The target is a ubiquitin-like domain-containing protein from Cypriniformes, with this sequence: MEFQVYLKINKDTIKTITLATSNEAIGKPTVKDLKKKALSHFPGVTDPEQLRLIYNGKDLEGDEKLEHYGIQKLDVIQAIMKMRGGKEIPRTQAMACMFFSM

The starting binder is an antibody Fv: VH: QVQLVQSGAEVKKPGSSVKVSCKASGYTFKYYTISWVRQAPGQGLEWIGGIVTMIDDANYNAKFQGRVTITVDKSTTTAYMELSSLRSEDTAVYFCARSDLERSPYGMDVWGQGTTVTVSS VL: DIQMTQSPSSLSASVGDRVTITCKASQSIFSRLAWYQQKPGKAPKFLIYAASSLESGVPDRFSGSGSGTDFTLTISSLQPEDFATYFCQQNYDYPRTFGQGTKLEIK

Folding the sequences together gives this model.
Amino acid sequence: MEFQVYLKINKDTIKTITLATSNEAIGKPTVKDLKKKALSHFPGVTDPEQLRLIYNGKDLEGDEKLEHYGIQKLDVIQAIMKMRGGKEIPRTQAMACMFFSM
Amino acid sequence: QVQLVQSGAEVKKPGSSVKVSCKASGYTFKYYTISWVRQAPGQGLEWIGGIVTMIDDANYNAKFQGRVTITVDKSTTTAYMELSSLRSEDTAVYFCARSDLERSPYGMDVWGQGTTVTVSS
Amino acid sequence: DIQMTQSPSSLSASVGDRVTITCKASQSIFSRLAWYQQKPGKAPKFLIYAASSLESGVPDRFSGSGSGTDFTLTISSLQPEDFATYFCQQNYDYPRTFGQGTKLEIK
């Protein structure tokens, strides 16, 4: 049995992320683990801490286990890139920046 | 006005299949899940399964795995539940209901009117 | 599967009464509990989510409380339209499961 969550990349894009492959492992993944798996959906981002994860309006702290926040199977977690200067980069803007860097 | 309107009552023989439709209107279909719940006469509510409409990701109660298929047609904003190998104990009212995808601990806030399926020999 | 057990199974009360219905989960579901009202021949109506949050358009005489395994639905002053069957539902794990229901009847 898999422990999966949905990662919302932007308003129209949700990706399924597998965090554990057994019931015994449910709740053991950390926010940092989820950030690492999320990086593949933000090309050009190499540091997990550049991502901000939000669940039910709350920022997730990297050292915490997902279970600390009550996150369960198939819950939706929003992923946002941090902007330079501490502001968020809209997902559309991040994609546009990627085009220009090619 | 947010609505889920279901197809009409069905009378089926054991061993056959039934496909119930659930037409959604009045909201942005892709931002909600659709769940199917049934209620046998005089009984409680039983969750059959659901689908994340944005990505066509269906999940099922293991009790029904292998007999049920849940699908959506995004162009008509309609969900379907097909139950095969019908038995008399499948006689029930079948409801569709939506839940806000981004409010994961949220409940089923709008329900269809229900579809009575009667399985008799 | 997480079992949801409601008490009482049925209840008689008068208009104006304060009514409390309980729901017990077989394991901790934190606050991931919803309440529904169902009248005969009708679909369930959504009342409460996250154990205590009132859905928009639901009268404030309805309230929910609890966390972990023990939850309550309270109707502070019964109205004629409140006579129905009430269900709790956990949305902590799959499959989603419902309590067996509490039928609230007019005395």

The site spans strand residues of the target (Y6, K8, T13, I14, V76, Q78) and loop residues (K11, D12, Y55 to G57, G70, Q72 to D75), mixing hydrophobic surface with charges of both signs. Binder residues are marked heavy or light and numbered sequentially along each chain. Every structure and outcome here is computed rather than measured.

## Trial 1: Light 92

If the binder carried light Y92->F, would its binding to the target get stronger?

Prediction: No, it would stay about the same. This CDR-L3 tyrosine rests against target Q72 and hydrogen-bonds to it. Phenylalanine keeps only the packing, which suggests that the hydroxyl adds little. The starting design remains the current lead.

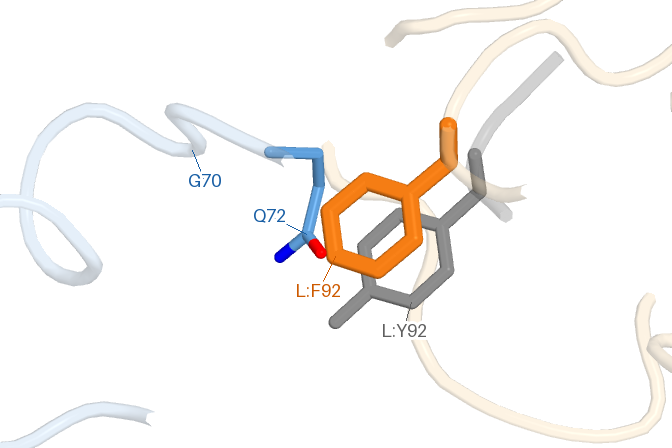
Light Y92->F near target G70 and Q72, with the old side chain gray, the new one orange and target residues blue. Throughout, dashed lines are the polar contacts of just the one model drawn; some don't hold up in repeat predictions, and the text doesn't count them.

## Trial 2: Light 93

True or false: compared with the current lead, light D93->E changes binding very little?

Prediction: False; binding deteriorates sharply. The CDR-L3 aspartate forms a salt bridge with target K73, while the glutamate variant cannot be placed reliably on the target. The charge is unchanged, so the extra length may be the problem.

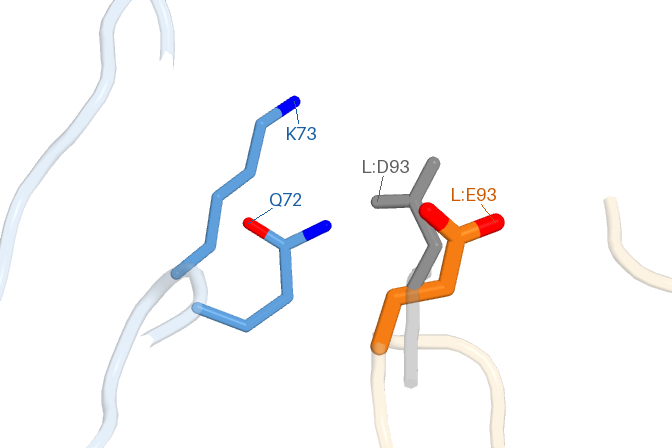
Light D93->E beside target Q72 and K73.

## Trial 3: Heavy 54 and 101

How would you describe the impact of heavy M54->P with heavy L101->F?

Prediction: Strongly negative, most likely. The CDR-H2 methionine lies against target D12 and I14, and the CDR-H3 leucine against target I14 and V76. The variant has no dependable bound structure. Proline may distort its loop or phenylalanine may crowd the strands; the pair does not tell us which.

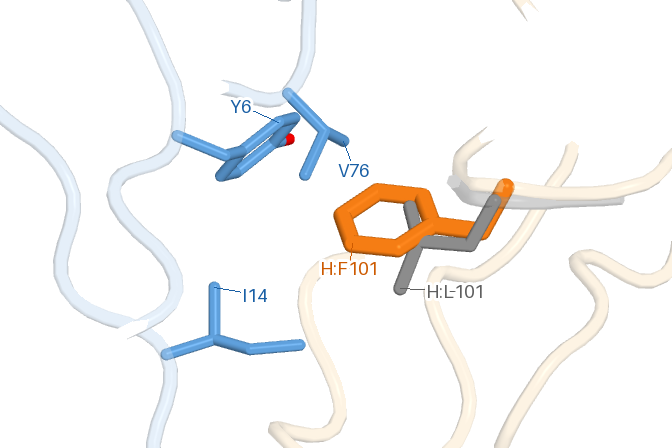
Heavy L101->F among target Y6, I14 and V76.

## Trial 4: Heavy 105

Is heavy P105->T a gain or a loss for binding, in your view?

Prediction: Seemingly a gain. In CDR-H3, proline packs against target N56, which threonine only grazes. However, the backbone of heavy S104 gains a hydrogen bond to target N56, while light R32 loses one to the backbone of target G70. Local loop adjustment may explain the benefit. This variant becomes the current lead.

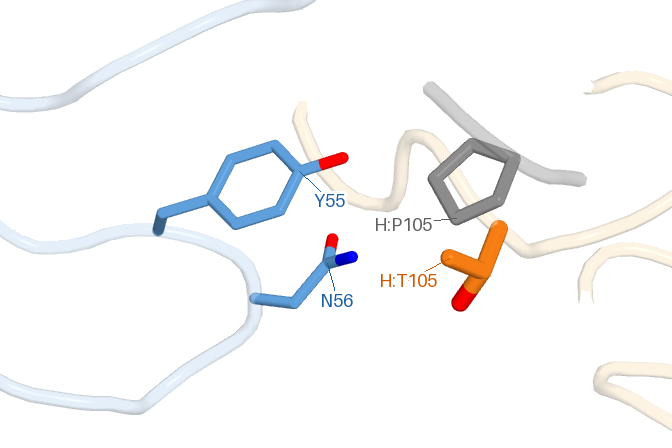
Heavy P105->T beside target Y55 and N56.

## Trial 5: Heavy 105 again

Suppose someone swapped in heavy T105->N. Would that be an upgrade?

Prediction: No, more of a wash. Asparagine meets target N56 more fully than threonine does, but closer contact alone is apparently not enough. Threonine stays.

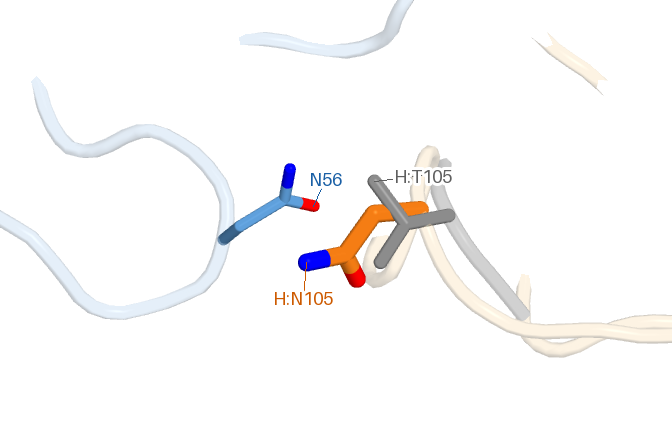
Heavy T105->N next to target N56.

## Trial 6: Heavy 55 and 105

If the binder carried heavy I55->S and heavy T105->A, would binding get stronger?

Prediction: No, it would weaken greatly. The CDR-H2 isoleucine leans on target Y6, whereas threonine just brushes target N56. No trustworthy complex emerges for the variant. Losing hydrophobic cover over the tyrosine ring is a plausible cause, though neither replacement is tested alone.

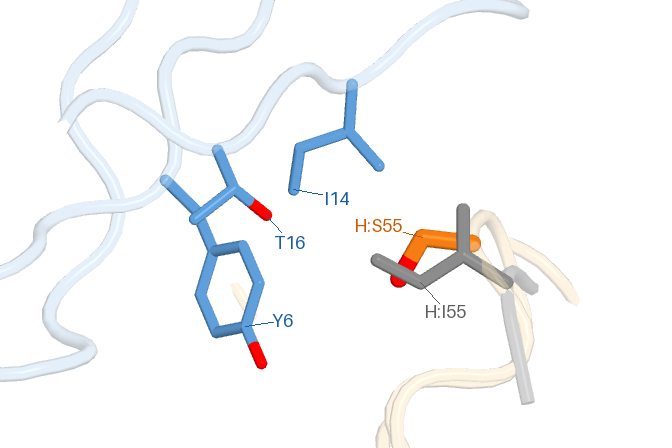
Heavy I55->S near target Y6, I14 and T16.

## Trial 7: Heavy 102 and 103

True or false: heavy E102->D with heavy R103->S changes binding very little?

Prediction: False; binding deteriorates badly. In CDR-H3, the glutamate makes a salt bridge with target K8, and the arginine scarcely reaches target N56. The variant's placement is uncertain. Aspartate may be too short for the bridge, or the arginine may support the loop.

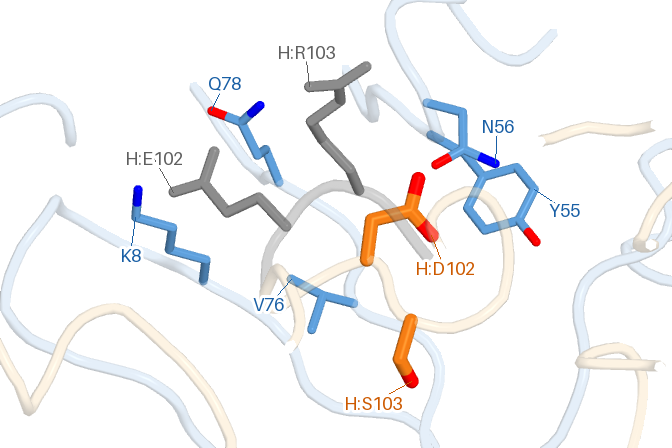
Heavy E102->D and R103->S, laid onto the earlier design's pose, near target K8, N56 and Q78.

## Trial 8: Heavy 52

How would you describe the impact of heavy V52->W?

Prediction: Very negative, most likely. This CDR-H2 valine sits against target Y6. With tryptophan, the binder finds no convincing position, probably because the double ring needs more room than the interface offers.

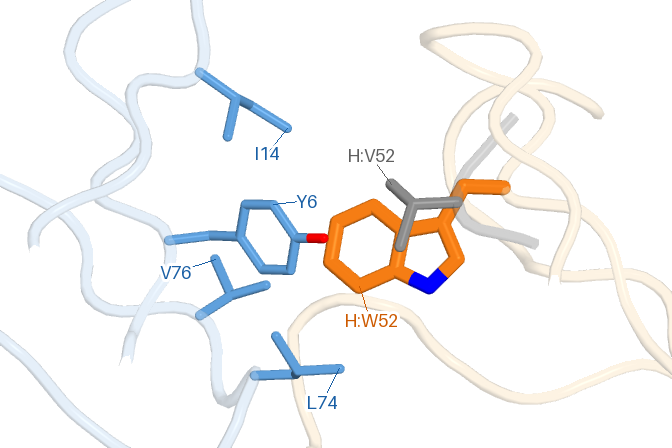
Heavy V52->W among target Y6, I14, L74 and V76.

## Trial 9: Heavy 104 and light 32

Is heavy S104->F with light R32->S a gain or a loss?

Prediction: Seemingly a large loss. Heavy S104 touches target D75 and hydrogen-bonds to target N56 and the V76 backbone. Light R32, in CDR-L1, hydrogen-bonds to target Y55 and forms a salt bridge with target D75. The variant yields no reliable arrangement; added bulk, lost charge or both could disrupt this polar cluster.

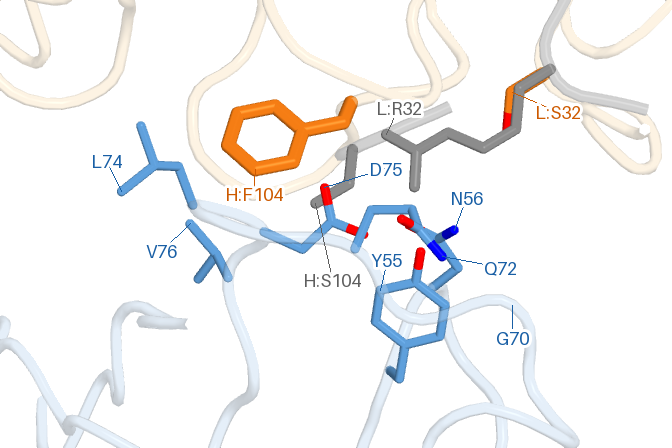
Heavy S104->F and light R32->S, laid onto the earlier design's pose, near target Y55, N56, D75 and V76.

## Trial 10: Heavy 52 again

Suppose someone swapped in heavy V52->H. Would that be an upgrade?

Prediction: No, a downgrade. Histidine still meets target Y6, and light R32 regains its bond to the target G70 backbone, but heavy L101 loses its packing against target I14 and V76. A larger, more polar side chain seems to disturb the neighboring hydrophobic contacts.

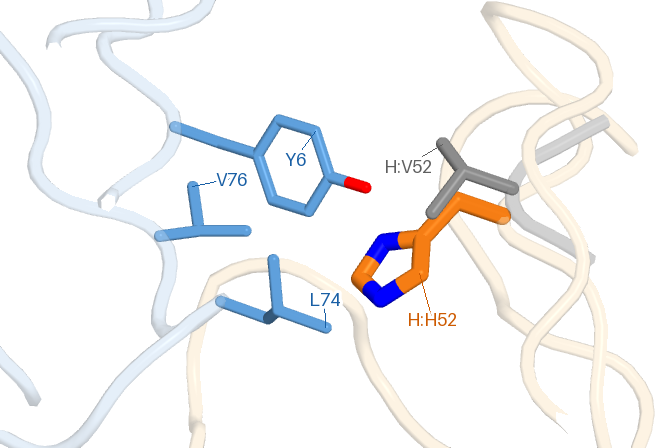
Heavy V52->H near target Y6, L74 and V76.

## Trial 11: Light 32

If the binder carried light R32->E, would binding get stronger?

Prediction: No, it would be far weaker. Arginine bonds to target Y55 and pairs with the negative target D75. The glutamate variant cannot be positioned with confidence, consistent with attraction turning into repulsion.

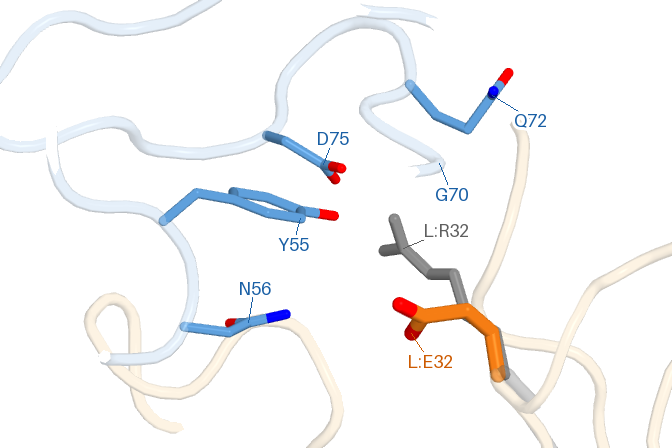
Light R32->E, laid onto the earlier design's pose, near target Y55, Q72 and D75.

## Trial 12: Heavy 31 and light 94

True or false: heavy Y31->D with light Y94->W changes binding very little?

Prediction: False; binding improves. In CDR-L3, tryptophan keeps tyrosine's packing against target K73 and L74 and adds a hydrogen bond to that lysine's backbone. In CDR-H1, tyrosine only skims target K11 and D12, and aspartate makes no lasting contact. Elsewhere, heavy K30 gains a hydrogen bond to the target K11 backbone, and heavy E102 now touches target Q78. Either replacement could contribute, and both enter the current lead.

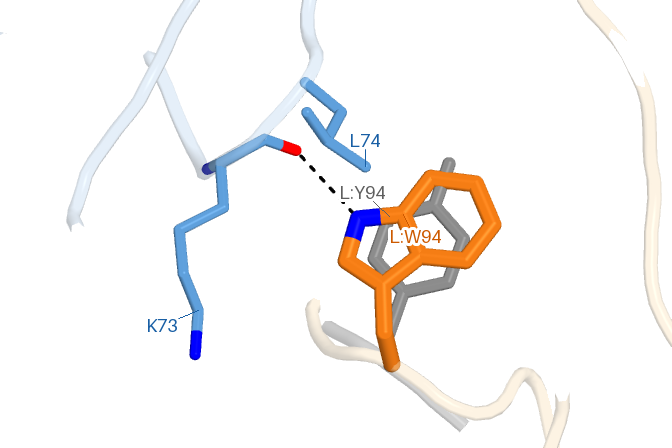
Light Y94->W beside target K73 and L74.

## Trial 13: Heavy 105 and light 94

How would you describe the impact of heavy T105->P with light W94->Y?

Prediction: Negative, most likely. Both restore starting residues. In the current lead, threonine hydrogen-bonds to target N56, which proline hardly reaches. Tyrosine keeps contact with target L74 but loses tryptophan's packing and backbone bond at target K73. Either loss could matter.

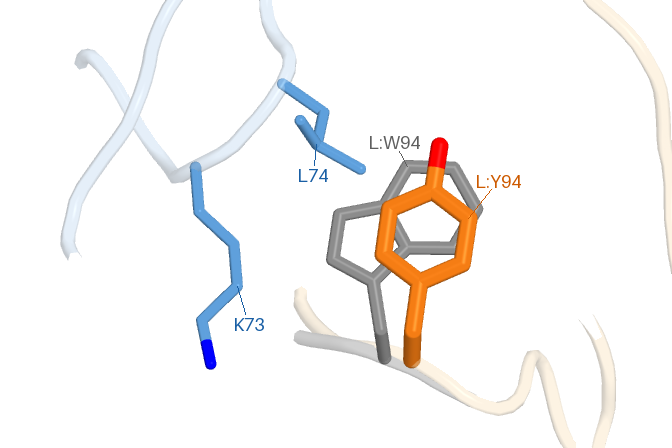
Light W94->Y beside target K73 and L74.

## Trial 14: Light 94

Would you call light W94->N a gain or a loss?

Prediction: Seemingly a large loss. Asparagine gives up target K73 and only brushes target L74, and a regained hydrogen bond from light Y92 to target Q72 does not compensate. This position appears to need a broad ring to cover those two side chains.

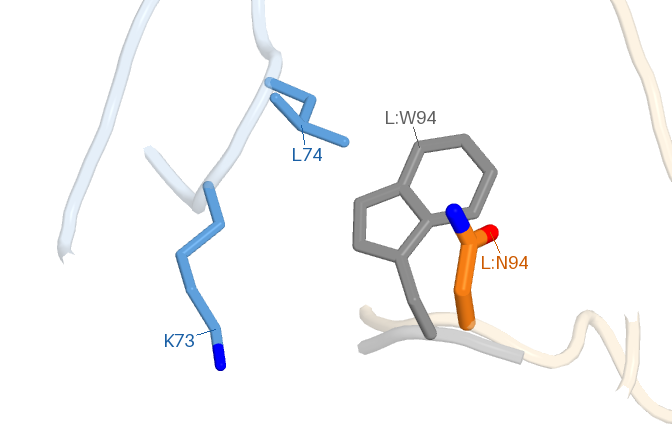
Light W94->N beside target K73 and L74.

## Trial 15: Heavy 57

Suppose someone swapped in heavy D57->Y. Would that be an upgrade?

Prediction: No, a steep downgrade. The CDR-H2 aspartate touches target Y6 and hydrogen-bonds to it, while the variant has no well-defined binding mode. A bulky ring probably cannot reproduce the short carboxylate's geometry.

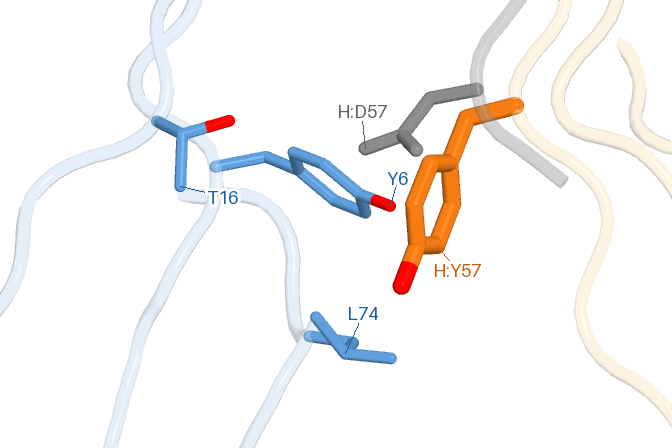
Heavy D57->Y near target Y6, T16 and L74.

## Trial 16: Heavy 104 and light 92

If the binder carried heavy S104->P and light Y92->K, would binding get stronger?

Prediction: Yes, it would. Proline gives up serine's hydrogen bonds to target N56 and V76, keeps its packing against target Y55 and D75, and extends that packing to N56. Lysine lies along target Q72, as tyrosine does. Light F30 now meets target Q72 too, while heavy E102 loses packing against target K8 but keeps the salt bridge. Proline may steady the loop in a snug fit, though the credit cannot be divided. Both replacements are kept.

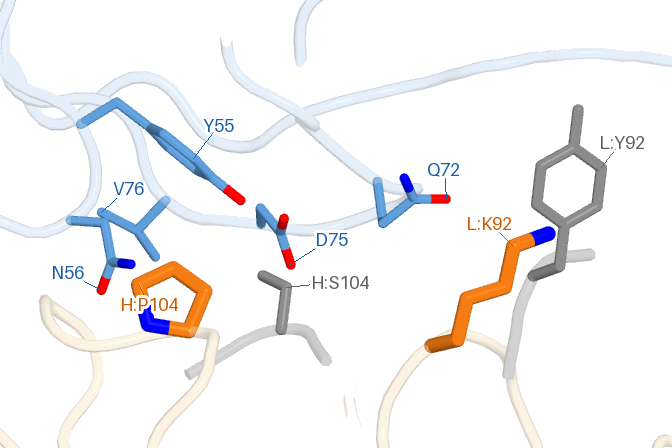
Heavy S104->P and light Y92->K with target Y55, N56, Q72, D75 and V76.

## What the predictions favor

The best design carries heavy Y31->D, S104->P and P105->T with light Y92->K and Y94->W, and is predicted to bind far better than the start. Its sequence is: VH: QVQLVQSGAEVKKPGSSVKVSCKASGYTFKDYTISWVRQAPGQGLEWIGGIVTMIDDANYNAKFQGRVTITVDKSTTTAYMELSSLRSEDTAVYFCARSDLERPTYGMDVWGQGTTVTVSS VL: DIQMTQSPSSLSASVGDRVTITCKASQSIFSRLAWYQQKPGKAPKFLIYAASSLESGVPDRFSGSGSGTDFTLTISSLQPEDFATYFCQQNKDWPRTFGQGTKLEIK

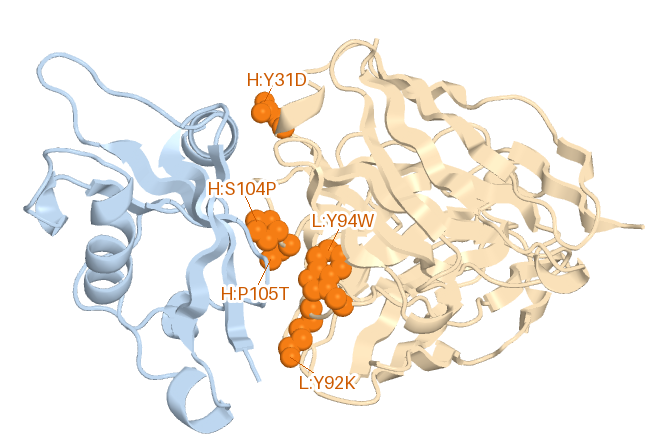
The final complex, with the target pale blue, the binder pale orange and side chains that differ from the start as orange spheres.

Around target Y6, I14 and V76, the predictions favor nonaromatic hydrophobic side chains at heavy V52, M54, I55 and L101, with heavy D57 as a short hydrogen-bond partner for Y6. They also favor keeping the charge pairs: heavy K30 with target D12, heavy E102 with target K8, light R32 with target D75, and light D93 with target K73.

Along the target's loops, they favor a large aromatic at light 94, a compact proline at heavy 104, and threonine or asparagine at heavy 105. Light 92 is more permissive, with each residue tried there packing against target Q72. They argue against bulky rings at heavy 52 or 57, a negative charge at light 32, a longer acid at light 93, and a small polar side chain at light 94.